Target, a PqqD family protein from Nocardioides: MTTYAIADDIAWVSREELDAGGLPVAYVAPLPHGPAVVLEGSACLVWLLVAQGGTLEEIVEEAAELAGLAPSEVAADVEVLLTDLVAMGVVRTQ

Starting binder, a nanobody: QVQLVESGGGLVQVGGSLRLSCVVSGSTYSLYDMGWYRQAPGKRREMVADTNFAGITNYAGSVKGRFTISRDNAKKTSYLQMNNVKPEDTGVYYCRLLRLNTYWGQGTQVTVSS

Folding the sequences together gives this model.
């Protein structure tokens, strides 16, 4: 059973209220020297769900609920976003 | 490879209507934010409409009440319905897919004639 979590040595902040007509945003920086990356929209959504920790199924269920879609409709989307975040080194599996 | 292909542009009379389509291939689709942007000659590309993962839509003030964004997840297609068009709506219209990265289509020209 694979769980996802924020990788070690990552600093981040989210700014949902500052984007007056835009998308939720997270700013994520690997320490000590990584450049910050900007996660917007559904990438930010998945990031925030990963910050709680959880299995793929748990993340998919929460994302689906927030999107107003069935879990089967978004499972592949969530998997792609998680794979991208792991490849970037900001999310790890355990 | 992710590709976005816009279609439906062309010549339209002031006050007329036009529907743009954007088909996404090479990617999953349903959870991602989609948007329509436009660029007139000599101007910056500006947001026209977007829809986020929760189905919440936003519009530029200049098009609110006249344009409607929608999507069909099964077809991986986004639509922009343009009603009551004005000369200022002339420009190249681009669709945008927001995943981890932003992906853009090549654009479709809309020309509003009097």
């Amino acid at each position: 059973m694979t769980t996802y979590a924020i990788a070690d040595d990552i600093a981040w902040v989210s700014r949902e209220e500052l984007d007056a007509g835009g998308l939720p945003v997270a700013y994520v920086a690997p320490l000590p020297h990584g450049p910050a990356v900007v996660l917007e929209g559904s990438a930010c959504l998945v990031w925030l769900l990963v910050a709680q920790g959880g299995t793929l199924e748990e993340i998919v269920e929460e994302a689906a609920e927030l999107a107003g879609l069935a879990p089967s409709e978004v499972a592949a989307d969530v998997e792609v976003l998680l794979t991208d975040l792991v490849a970037m080194g900001v999310v790890r599996t355990q | 490879q992710v590709q976005l292909v816009e279609s439906g542009g062309g010549l339209v009379q002031v006050g007329g209507s036009l529907r743009l389509s954007c088909v996404v291939s090479g990617s999953t689709y349903s959870l991602y934010d989609m948007g329509w942007y436009r660029q007139a000659p000599g101007k910056r590309r500006e947001m026209v409409a977007d829809t986020n993962f929760a189905g919440i839509t936003n519009y530029a003030g200049s098009v609110k009440g006249r344009f409607t964004i929608s999507r069909d997840n099964a077809k991986k297609t986004s639509y922009l319905q343009m009603n009551n068009v004005k000369p200022e709506d002339t420009g190249v219209y681009y669709c945008r897919l927001l995943r981890l990265n932003t992906y853009w289509g090549q654009g479709t020209q809309v020309t509003v004639s009097s």

Residues are numbered sequentially along each chain, not by an antibody scheme. The site spans target helices and neighbouring loops. Initially, the binder's CDR1 loop hydrogen-bonds to target D77, CDR2 lies against target P24, S42 and L45, and CDR3 forms salt bridges with target E40 and D84. All structures and binding changes here are computed rather than measured.

Each mutant is made from the baseline, the best design so far, and only improvements carry forward.

## Mutant 1: S30H/Y32I

Would S30H/Y32I help or hurt the interaction? It is predicted to hurt badly. Binder S30 and Y32 both hydrogen-bond to target D77, and Y32 also rests against target L81. The mutant cannot be placed reliably, and neither edit can be blamed alone.

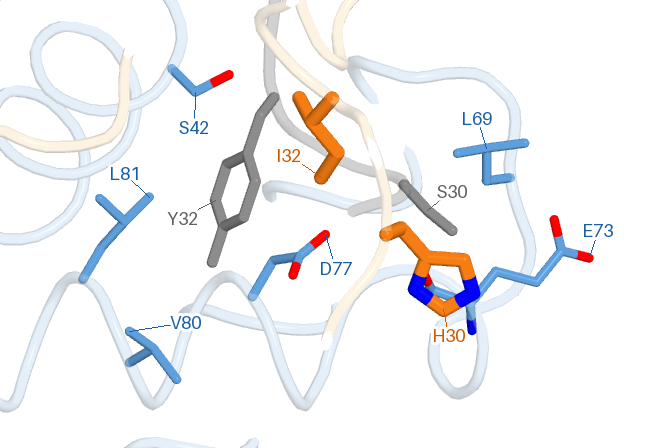
S30H/Y32I near target E73, D77 and L81, with old side chains gray, new ones orange and target residues blue. Here and below, any dashes link polar atoms that lie close in one sampled model; the text follows the consensus of the predictions, so the two can differ.

## Mutant 2: S30H/R99F

True or false: S30H/R99F would outperform the baseline? True, by prediction, and it becomes the baseline. Binder H30 keeps the backbone hydrogen bond to target D77, adds one to the backbone of target E73, and lies against target L69 and E73. Position 99 trades a salt bridge with target D84 for packing against target D77 and L81. Both rings plausibly cover more surface, but the pose shifts too, and the credit cannot be divided.

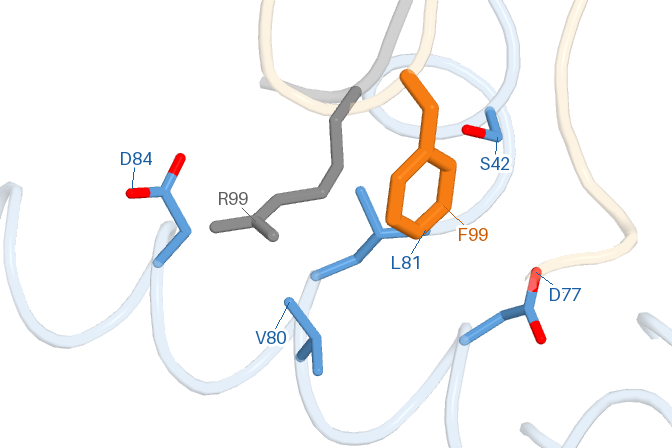
R99F near target D77, V80, L81 and D84.

## Mutant 3: L31F

Were the binder to carry L31F, how would it fare? Likely worse than the baseline. Binder L31 touches target V74 and D77, with backbone hydrogen bonds to target S42 and D77. Phenylalanine keeps those bonds and exchanges target V74 for neighbours including V46, A63, V78 and L81. Wider contact brings no benefit, perhaps because the ring fits less comfortably.

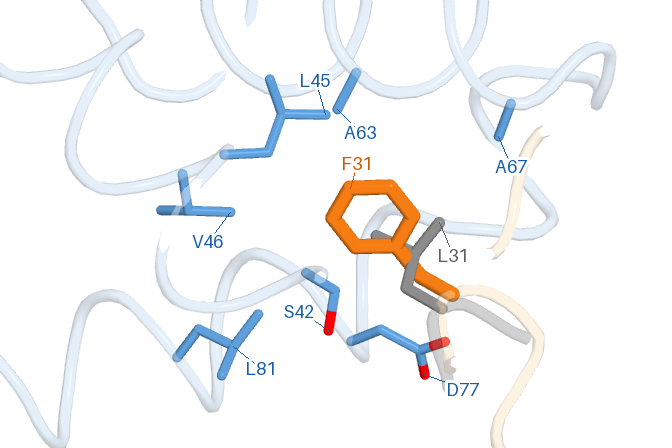
L31F among target S42, V46, A63, D77 and L81.

## Mutant 4: L100F

Is L100F an improvement? No, it is a large predicted step backward. In CDR3, L100 meets target V80, L81 and D84. Phenylalanine reaches target M88 but leaves V80, which also loses contact with binder Y29. Uncovering that hydrophobic valine may be the cost.

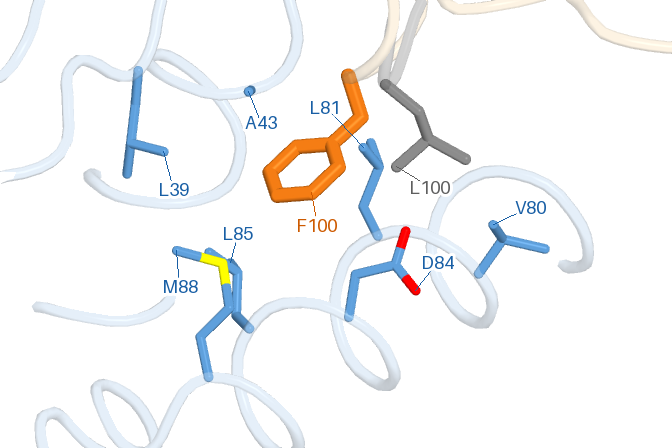
L100F near target V80, L81, D84 and M88.

## Mutant 5: R96L

Which way does R96L shift affinity? Downward, as modelled. Binder R96 forms a salt bridge with E40 in a target loop, whereas the shorter, uncharged leucine finds no lasting partner. Losing the charge pair probably explains the drop.

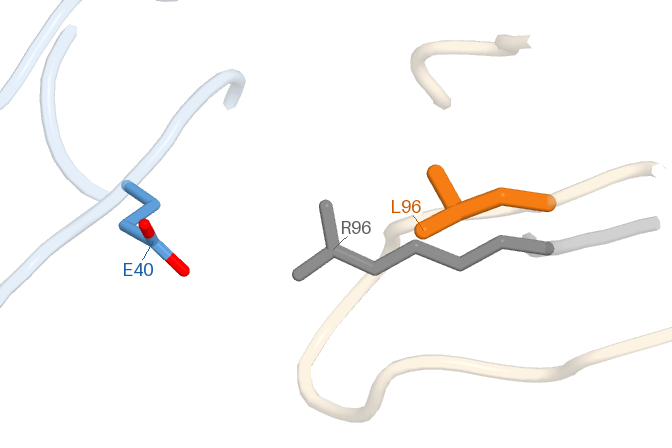
R96L beside target E40.

## Mutant 6: L31Y/D50N

Would L31Y/D50N help or hurt? It is expected to hurt greatly. In the baseline, binder L31 sits against target V74 and D77, and binder D50 against target L23. No dependable pose emerges for the mutant. Tyrosine's bulk is a suspect after L31F, but D50N may contribute.

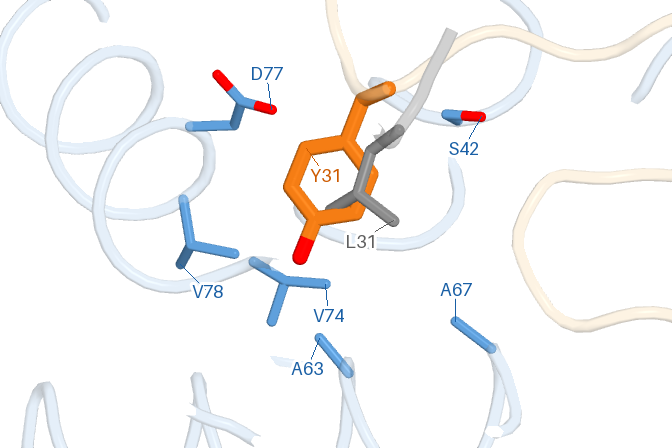
L31Y among target S42, V74, D77 and V78.

## Mutant 7: H30F

True or false: H30F would beat the baseline? True, it is predicted to bind better and becomes the baseline. Binder F30 retains packing with target L69 and E73 and the backbone bond to target D77, giving up histidine's hydrogen bond to E73. A nonpolar ring may suit the leucine and the glutamate's carbon chain better.

Elsewhere, binder N52, F53 and I56 gain contact with target L45, A63 and L23, respectively. Some contacts disappear, including binder R96's salt bridge, so that pairing is not indispensable.

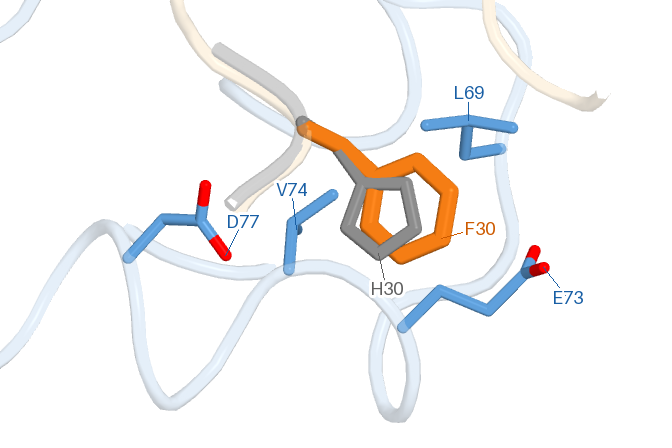
H30F near target L69, E73 and D77.

## Mutant 8: N52Y

How would a binder carrying N52Y fare? Likely far worse than the baseline. In CDR2, N52 touches target L45, while tyrosine instead meets target loop residues L23, P24 and G41. Binder F53 and A54 lose target L66, and binder I56 loses target L23, suggesting that the large ring displaces its neighbours.

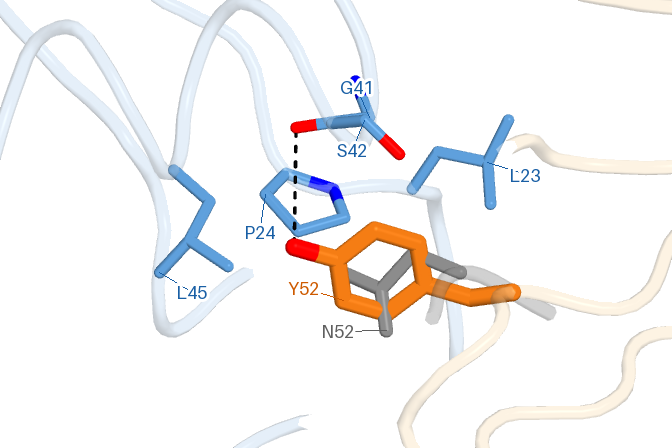
N52Y near target L23, P24, G41 and L45.

## Mutant 9: L31N

Does L31N improve on the baseline? No, predicted binding falls sharply. Leucine nestles against target V74 and D77, but the asparagine mutant has no reliable placement. The side chains are similar in size, so polarity is the likely problem.

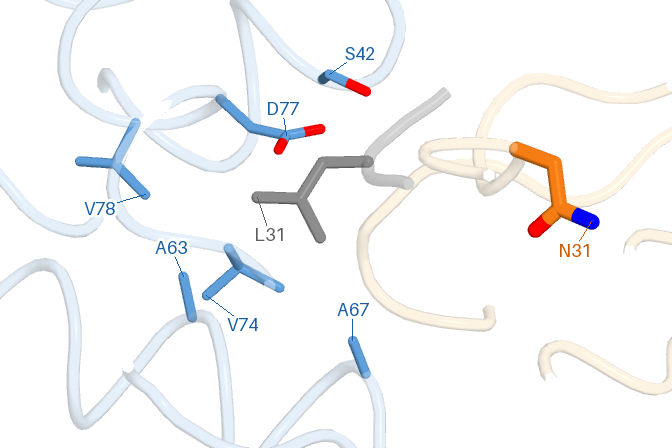
L31N, overlaid on the baseline pose, near target S42, V74 and D77.

## Mutant 10: T57F

In which direction does T57F move affinity? It is expected to drop. In CDR2, T57 only grazes target L23, and phenylalanine makes no persistent contact. Binder F53 loses target A63, so the harm may be indirect.

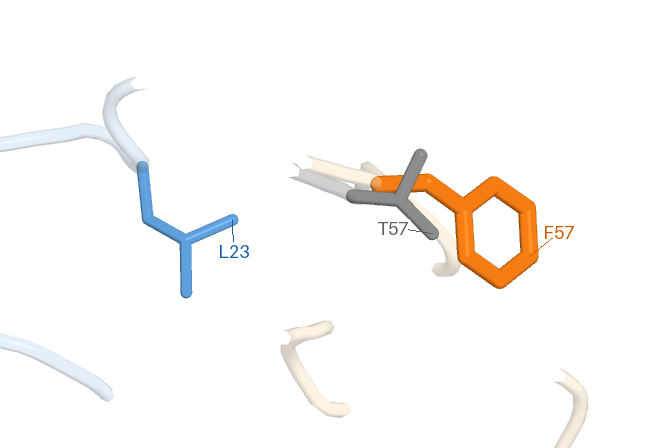
T57F beside target L23.

## Mutant 11: F99Q

Would F99Q help or hurt the interaction? By prediction, it hurts severely. Binder F99 covers D77, V80 and L81 on a target helix, and glutamine holds none of them. This single edit supports the idea that the patch favors a hydrophobic partner.

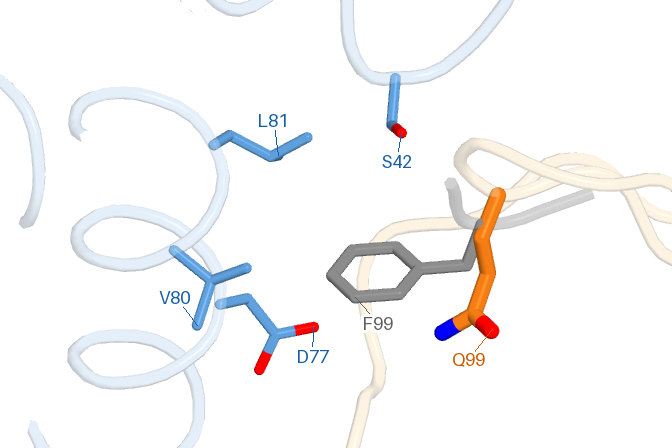
F99Q near target D77, V80 and L81.

## Mutant 12: D33G

True or false: D33G would outperform the baseline? False, it is computed to fall far short. Binder D33 rests against target G41, and with glycine no trustworthy pose is found. Removing the side chain may both cost that contact and loosen CDR1.

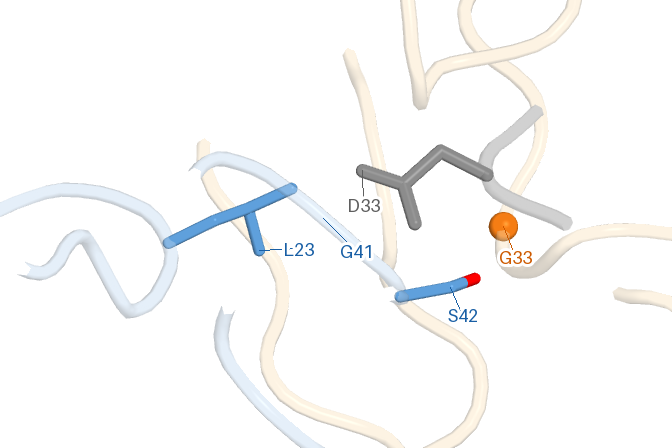
D33G, overlaid on the baseline pose, near target L23, G41 and S42.

## Mutant 13: L31W/I56W

Were the binder to carry L31W/I56W, how would it compare? Likely much worse. Binder W31 reaches target V46, V78 and L81, but the backbone bonds to target S42 and D77 vanish, as does binder F30's bond to D77. Binder W56 keeps target P24 and loses L23. Excess bulk may unseat CDR1, though the two edits are not separated.

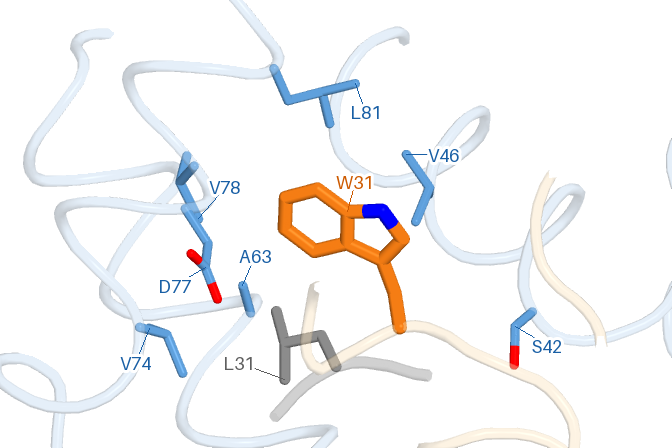
L31W among target S42, V46, D77, V78 and L81.

## Mutant 14: L31R

Is L31R an improvement? No, it is a major predicted setback. Leucine's fit against target V74 and D77 gives way to an uncertain pose. A long, charged side chain probably suits these largely nonpolar surroundings poorly.

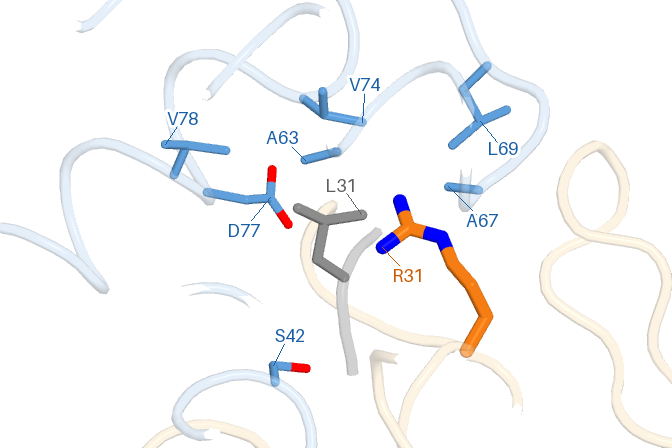
L31R, overlaid on the baseline pose, near target A63, V74, D77 and V78.

## Mutant 15: Y29M/A54L

Which way does Y29M/A54L shift affinity? Steeply downward, as modelled. Binder Y29 lies across target A76, D77 and V80, whereas methionine merely brushes D77. Binder position 54 touches target L66 with either side chain. The lost aromatic cover is a plausible cause, but A54L could share the blame, since binder N52 and F53 also lose contacts.

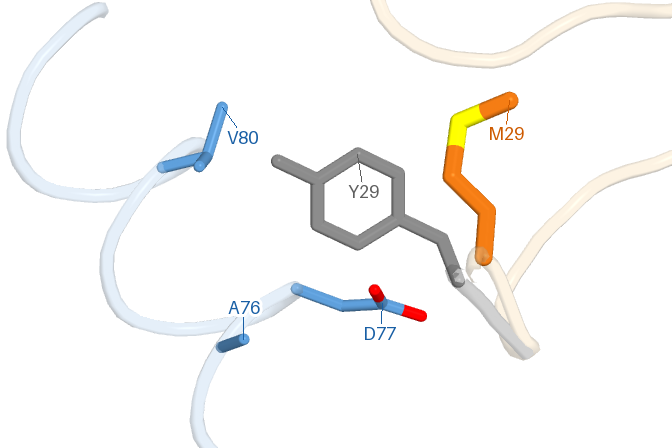
Y29M near target A76, D77 and V80.

## Mutant 16: N58H

Would N58H help or hurt? It is predicted to hurt. Both side chains touch target G22 and L23, so the local contacts do not explain the result. Further away, binder D33, N52 and F53 lose target G41, L45 and A63, respectively, which may reflect altered seating.

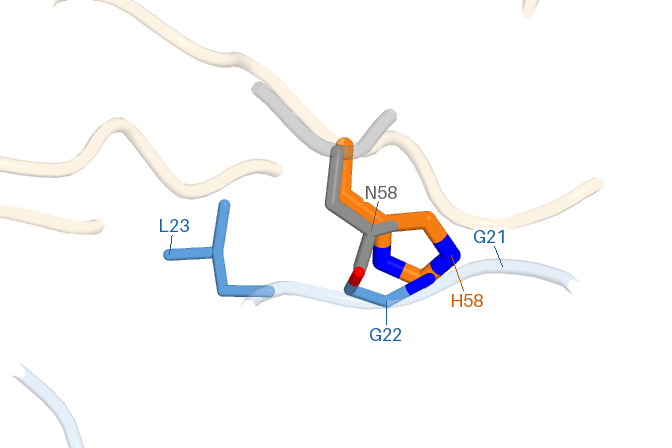
N58H near target G21, G22 and L23.

## The resulting design

The best design is mutant 7, which carries S30F/R99F relative to the start and is predicted to bind far better, with a confidently modelled interface.

Its sequence: QVQLVESGGGLVQVGGSLRLSCVVSGSTYFLYDMGWYRQAPGKRREMVADTNFAGITNYAGSVKGRFTISRDNAKKTSYLQMNNVKPEDTGVYYCRLLFLNTYWGQGTQVTVSS

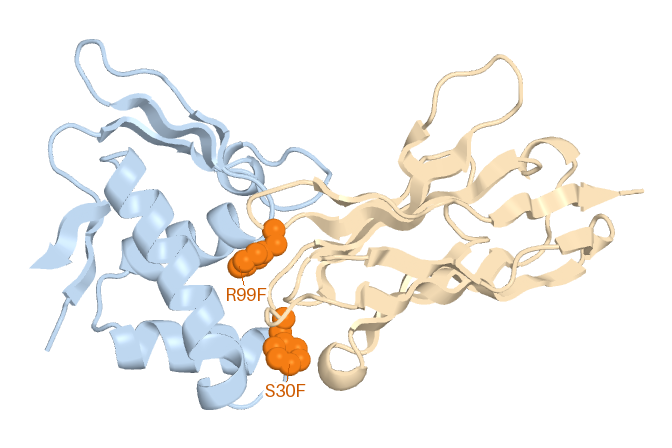
The whole final complex, with the target pale blue, the binder pale orange, and binder F30 and F99 as orange spheres.

The predictions favor a binder that anchors CDR1 through backbone hydrogen bonds to target S42 and D77 and surrounds that anchor with nonpolar packing. Aromatic rings suit binder positions 29, 30 and 99, which together cover target L69, E73, A76, D77, V80 and L81. Leucine is preferred at binder position 31 over every aromatic, polar or charged replacement tried, and at position 100 over phenylalanine. In CDR2, the favored arrangement has F53 against target L45, A63 and L66, a compact N52 beside it, and I56 and N58 along the target loop around L23.

The predictions disfavor extra bulk at binder positions 31, 52, 57, 58 and 100, glycine in place of binder D33, and glutamine at position 99. Here a larger side chain that reaches new target residues tends to fare poorly when it sacrifices the packing already in place.